# Antibody side-chain swaps against a Clostridium DUF951 protein

The starting design is an antibody Fv set against a DUF951 domain-containing protein from Clostridium.

Target: MMKVFNLGDIVEMKKVHPCGSKDWEIIRLGADIKIKCLGCARIVMLPRVKFDSGVKKIIKENALNKEKGIAKE

Starting design: VH: EVQLQQSGAELVRPGALVKLSCKASGFTFTRSPMHWVKQRPEQGLELIGWIGTFDGETIYDPKFQDKASITADTSSNTAYLQLSSLTSEDTAVYYCARLERGALQYWGQGTTLTVSS VL: DIKMTQSPSSMSASLGESVTITCKASRDRVAPLSWYQQKPWKSPKTLIYYADFLADGVPSRFSGSGSGQDYSLTISSLESDDTATYYCLQHGGLDGTFGSGTKLELK

Structure prediction before any mutation:
């Protein structure tokens, strides 16, 4: 599953966090990915492969560059 | 049906201590961090803090760090807000609320606290 | 911590008009933003979450927009029932800041 992720994206993960939330904010990209639970603010770091396989979908793209938004503005 | 039922109005003297309650139903209590929000008359909403009901961890806004104490009792599905050293600035409506999908989606009915000499 | 500057603080508008309420964050990295409506003697009600997602049961004449530091709530085709105070909130779990509120009255 190859997806393009940006800092600040809100993603739904397949596994529910113990706090009851499935929604996470991406706060660091790289070989390891840091995500913050939007239910309880817990931070988890995952290897990129585990992050990619655990993502169900991108709920909201945070960092749309100007090229992506030009036609709408 | 998610419900947050708060305790009744309080009239207290300055310097006193009060403990407000928020009883939850219609969802799994340990899977929902509980938030407390203050609203003074003619003022906006202020987030006091929250408690992670699955692990008991608390986060406070620095403004309330020495004023508020948030606890929860999982056996009764109840969150508590304790306020100490009360002054007229603590006269407000206090709400409990449950976060879902990035917003405080469920709110209690509010508890009016009046601090009067 | 983030300051959310909400404007205007109050406004009057006529039935059927469109109004826009703004919240500006003091820095670029803003936690998820939501909008609330509060009527007198009532608890706040969620209108918008994640900046532009409409909450269940909220009429589509309410809309949210914005990113970075600048966020807006637009109410089109105003109805008398829209008389209320509106608040934004940014909340990322470790911190949370409400805007100061906008009191909307229908003429």

Numbering runs sequentially along each chain. Binder residues carry a VH or VL label, and other residues belong to the target. All structures and outcomes here come from computation, with nothing measured in the laboratory.

VH covers the target's loops around C19 and C40, with VH F54 against P18 and C19, and VH P33 and W50 against C40. VL Y50 lies across I10, L38 and I59. Salt bridges join VH D55 to R42, VH R101 to D23, and VL D52 to K60. Each design is compared with the running best, initially this one.

## VL H to N at position 91 and G to Y at position 92

What do these neighbouring CDR-L3 swaps do? Predicted binding is about the same. VL position 91 makes no steady contact with either residue. VL Y92 leans against K36 in place of glycine's backbone hydrogen bond, and VL L94 leaves A41, so gains and losses may cancel. The start remains the running best.

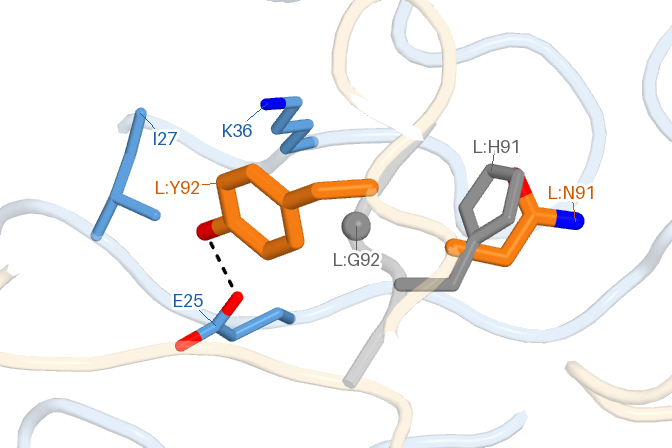
VL G to Y at position 92 and H to N at position 91 near target E25, I27 and K36, with old side chains gray, new ones orange and target residues blue. The close-ups each come from a single predicted structure, whose polar contacts are dashed; the text follows the consensus of the predictions, so the two can differ.

## VH S to T at position 32; VL F to H at position 53 and G to P at position 92

How does this combination fare? It is a far poorer predicted binder and is dropped. Previously, VH S32 bonded backbone to backbone with C19, VL F53 covered I59 and K60, and VL G92 bonded to K36. The variant cannot be placed reliably, so its contacts are unknown. Histidine's polarity or proline's rigidity could be responsible, but no swap is isolated.

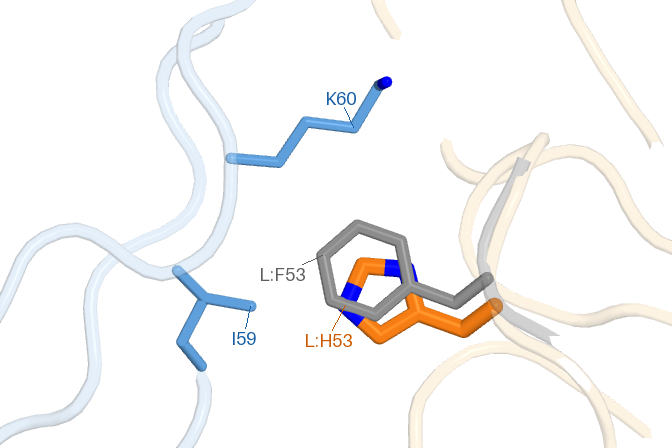
VL F to H at position 53 beside target I59 and K60, with the variant laid onto the earlier design's pose.

## VH R to G at position 31; VL D to E at position 52

What follows from removing one charged side chain and lengthening another? The design scores below the running best and is set aside. VH R31 rested against G20 and VL D52 paired with K60, but the variant has no dependable placement. Glutamate keeps the charge and may misposition it, though the missing arginine could equally be the cause.

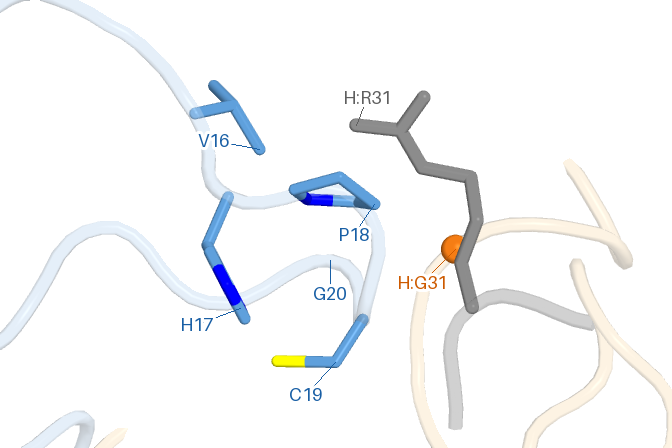
VH R to G at position 31 beside target V16 through G20.

## VL G to V at position 92

What does a branched side chain do here? Predicted binding is essentially unchanged, and the start stays. Glycine's backbone bond to K36 goes, VL V92 finds no steady partner, and VL L94 leaves A41. Neither lost contact appears essential.

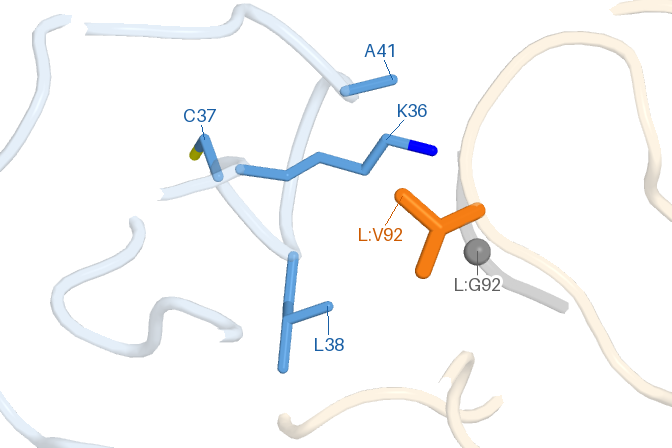
VL G to V at position 92 near target K36, C37, L38 and A41.

## VH T to I at position 30 and S to T at position 32; VL L to D at position 94

How do these CDR-H1 and CDR-L3 swaps compare? The design scores level with the running best and is not kept. VH I30 loses threonine's faint touch on P18, VH T32 preserves the backbone bond to C19, and VH R31 gains contact with C19. VL D94 stays against A41 and adds a salt bridge to K36, without evident net benefit.

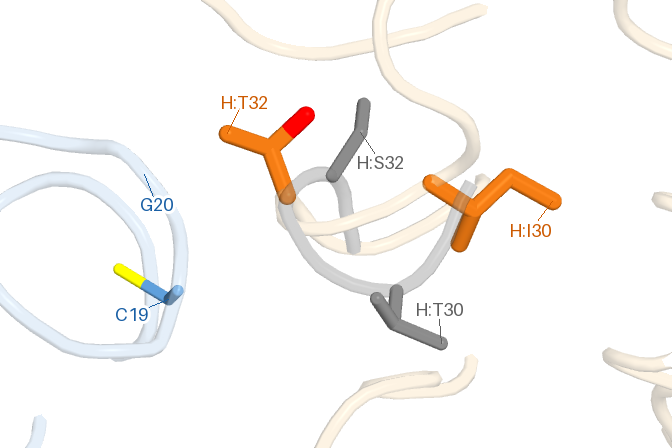
VH S to T at position 32 and T to I at position 30 near target C19 and G20.

## VL D to A at position 52

What happens when this CDR-L2 acid alone is trimmed? Predicted binding is weaker, and the swap is discarded. Alanine cannot form aspartate's salt bridge with K60, and the complex no longer settles into a trustworthy arrangement. That charge pair probably helps anchor VL.

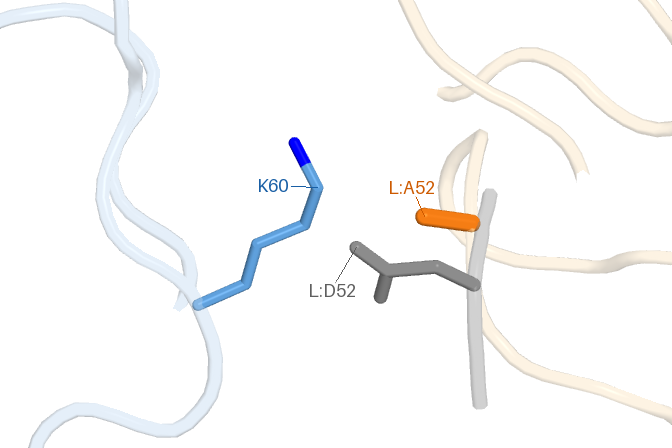
VL D to A at position 52 beside target K60.

## VH P to V at position 33; VL G to R at position 92

What comes of pairing these swaps? The modelled interface improves, making this the running best. VH V33 touches C40 as proline did. VL R92 keeps the backbone bond to K36 and reaches E25 with a salt bridge, despite lying near K36's positive charge. Elsewhere, VH R31 shifts from G20 to P18 and the backbone of H17, and VH R101 gains E12. The added charge pairs plausibly help, but the swaps share the credit.

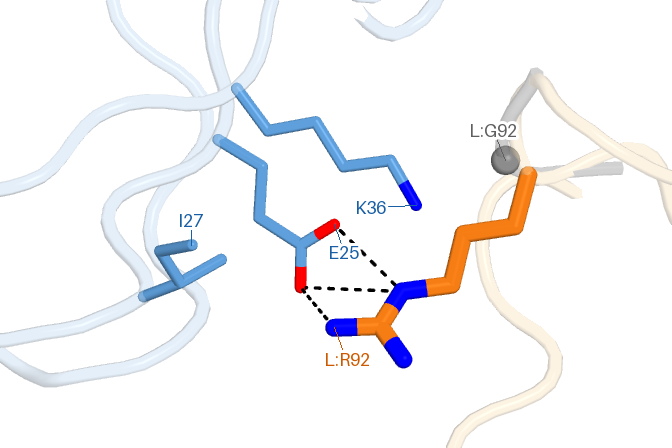
VL G to R at position 92 near target E25, I27 and K36.

## VH E to R at position 57

What does reversing a CDR-H2 charge do? The design is expected to be a stronger binder and is carried forward. VH E57 formed a salt bridge with R42. Arginine instead hydrogen-bonds to the backbone of C40, while sitting near R42's like charge, and VL R92 loses its bridge to E25. Charge counting would suggest a loss, so the backbone bond may be especially useful.

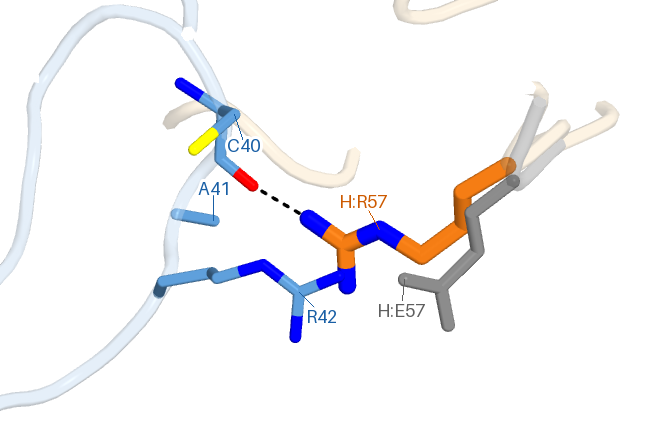
VH E to R at position 57 near target C40, A41 and R42.

## VH G to V at position 52

How does added bulk in CDR-H2 fare? Predicted binding holds steady, so the running best stands. Glycine had no steady contact, whereas VH V52 meets C19 and C40. VH V33 also gains C19, VL V30 gains G8, and VL R92 regains E25. These contacts do not explain the flat result.

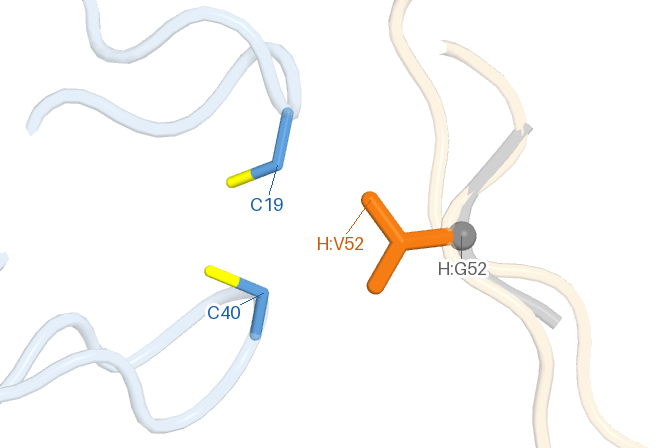
VH G to V at position 52 beside target C19 and C40.

## VH E to V at position 100 and G to A at position 102; VL P to I at position 32

What do these nonpolar replacements bring? The design is a better predicted binder and becomes the running best. VH position 100 has no steady contact before or after, while VH A102 newly grazes L38. VL I32 keeps proline's contact with L38 and adds I10, and VL R92 pairs with E25 again. Fuller cover of this hydrophobic patch is a plausible cause, though no swap is tested alone.

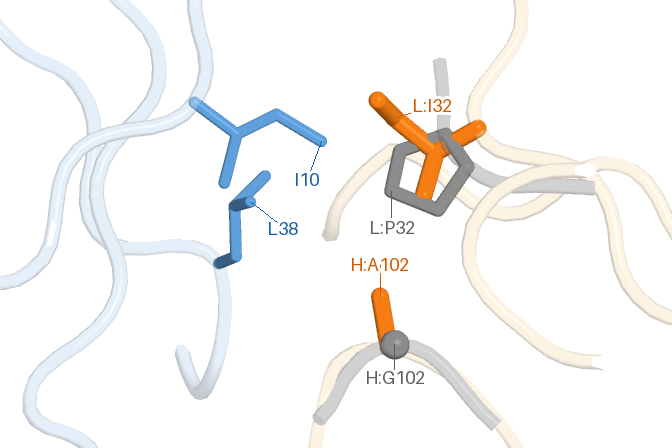
VL P to I at position 32 and VH G to A at position 102 near target I10 and L38.

## VH S to G at position 32

What if this CDR-H1 side chain is removed? The modelled interface deteriorates, and serine stays. In the running best VH S32 only brushes C19. Glycine restores the backbone bond there, and VH R57 gains contact with R42, but VH R31 leaves P18. Glycine may loosen the loop, which would fit the earlier tolerance of threonine.

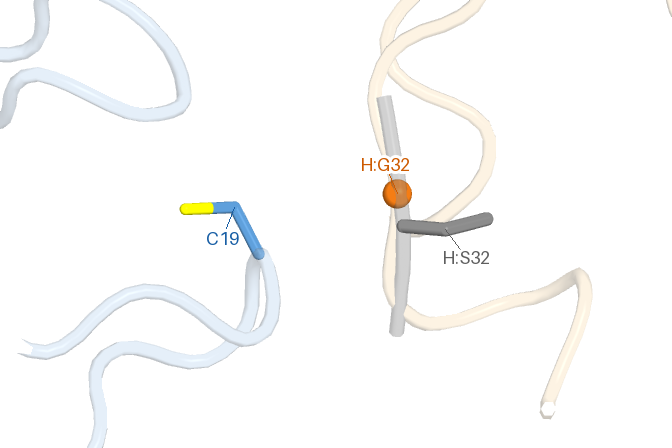
VH S to G at position 32 beside target C19.

## VH G to V at position 52; VL R to V at position 29 and D to P at position 95

How does VH V52 fare in new company? This design scores above the running best and replaces it. Valine meets C40, which glycine did not, while neither VL position holds a steady contact before or after. VH V33 gains G39 and VL V30 gains G8 and E25, as VH R31 loses P18 and VL I32 loses I10. VH V52 alone was neutral in an earlier background, so the VL swaps may contribute by shaping their loops.

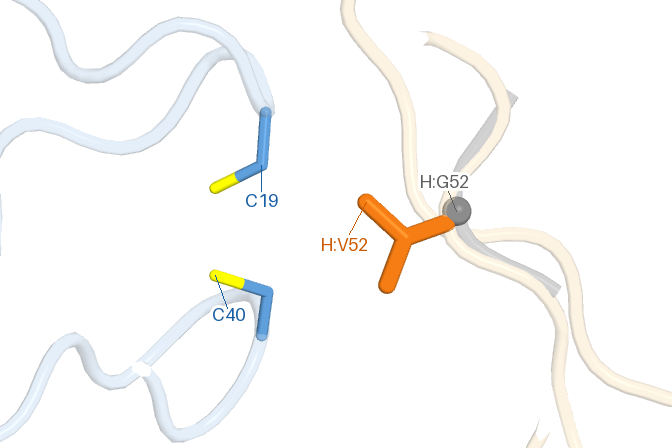
VH G to V at position 52 beside target C19 and C40.

## VH V to F at position 52; VL R to Y at position 92

What do aromatic rings do at these sites? Predicted binding is much weaker, and both are rejected. VH F52 spreads from C40 to P18 and C19, while VH F54 loses C19, suggesting crowding. VL Y92 touches and hydrogen-bonds to E25 but gives up arginine's salt bridge and the backbone bond to K36. Either swap could drive the drop.

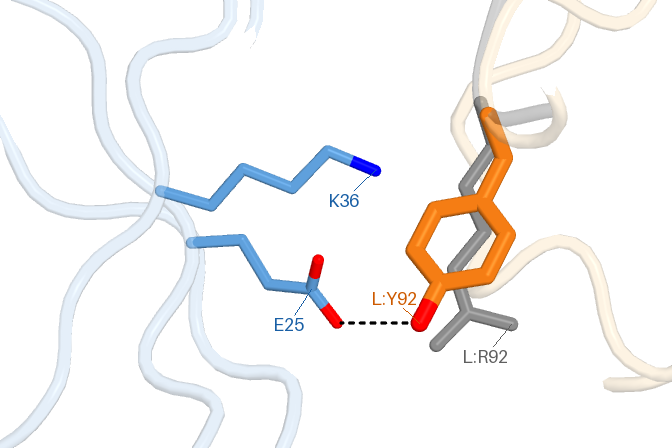
VL R to Y at position 92 near target E25 and K36.

## VH V to E at position 33, F to L at position 54 and R to K at position 57

What follows from reworking the VH face? The design is expected to be a weaker binder and is not kept. VH E33 retains G39 and C40 but loses C19, placing a charge against an uncharged surface. VH L54 preserves contact with P18 and C19. VH K57 merely skims C40 and A41, without arginine's bond to the C40 backbone. VH S32 also loses its bond to C19, although VH R31 gains bonds to H17 and P18. The acid and the lost bonds are all plausible causes.

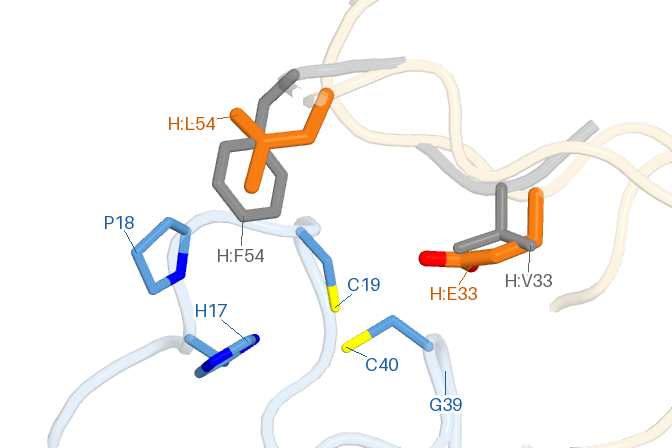
VH V to E at position 33 and F to L at position 54 near target H17, P18, C19, G39 and C40.

## VH D to N at position 55

What does neutralising this CDR-H2 acid do? Predicted binding hardly moves, and aspartate stays. The salt bridge to R42 disappears and asparagine finds no steady partner, so this pair seems to contribute little.

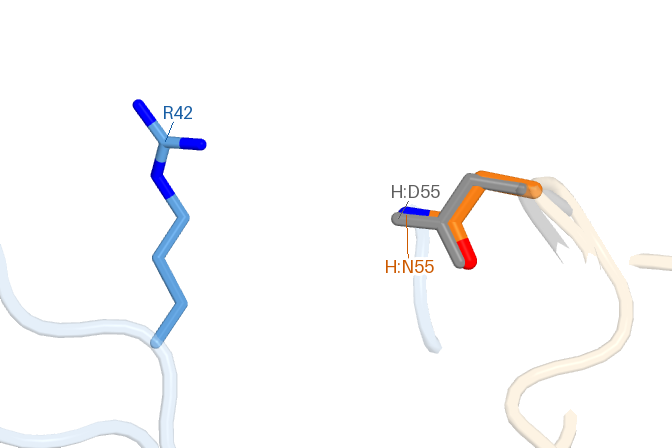
VH D to N at position 55 beside target R42.

## VH W to L at position 50; VL V to H at position 30 and Y to I at position 50

How does the design fare with these exchanges? It is a poorer predicted binder and is set aside. VH L50 loses tryptophan's contact with C40. VL I50 touches only K60, giving up tyrosine's cover of I10, L38 and I59 and its hydrogen bond to D23. VL H30 keeps G8 and E25 and adds a hydrogen bond to E25. Losing the large rings probably outweighs that gain, though their effects are not separated.

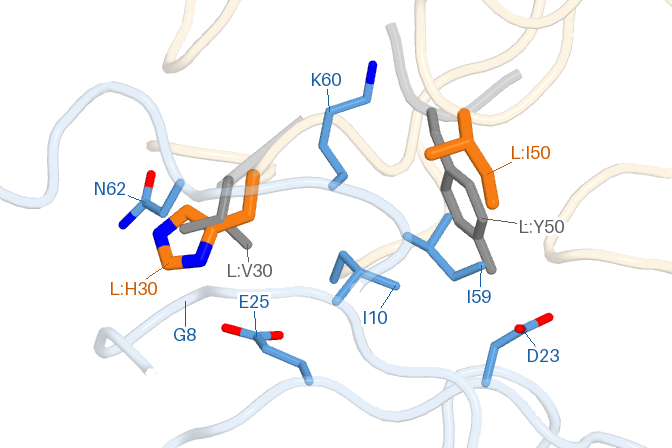
VL V to H at position 30 and Y to I at position 50 near target G8, I10, D23, E25, I59 and K60.

## The overall best and what the predictions favor

The overall best carries VH V33, V52, R57, V100 and A102 with VL V29, I32, R92 and P95. It is a far better predicted binder than the start, with a confidently modelled interface.

Final design: VH: EVQLQQSGAELVRPGALVKLSCKASGFTFTRSVMHWVKQRPEQGLELIGWIVTFDGRTIYDPKFQDKASITADTSSNTAYLQLSSLTSEDTAVYYCARLVRAALQYWGQGTTLTVSS VL: DIKMTQSPSSMSASLGESVTITCKASRDVVAILSWYQQKPWKSPKTLIYYADFLADGVPSRFSGSGSGQDYSLTISSLESDDTATYYCLQHRGLPGTFGSGTKLELK

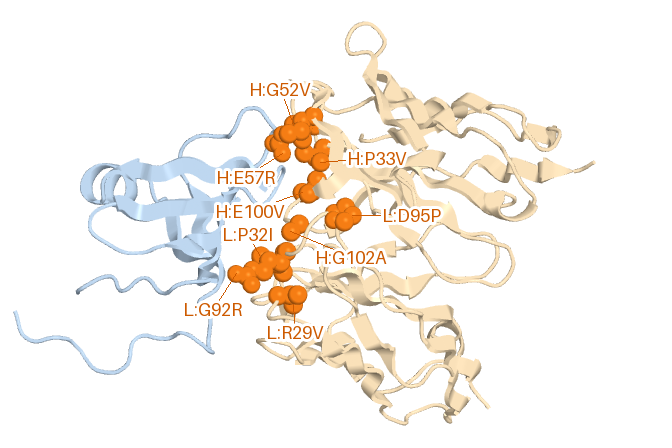
The whole final complex, with the target pale blue, the binder pale orange and side chains that differ from the start as orange spheres.

Against the C19 and C40 loops, the predictions favor compact nonpolar residues at VH 33 and 52, flanked by aromatic VH W50 and F54, with VH R57 reaching the C40 backbone. Over I10, L38 and I59, they favor VL Y50, which also bonds to D23, supported by hydrophobic VL I32 and F53. The preferred charges are VL D52 facing K60 and VL R92 facing E25, with VH R101, never varied, facing E12 and D23. Salt bridges to R42 appear dispensable.

Single swaps argue against alanine at VL 52 and glycine at VH 32. Combined swaps suggest, less firmly, avoiding a bulky ring at VH 52, an acid at VH 33, proline at VL 92, and smaller replacements for the aromatics at position 50 of either chain.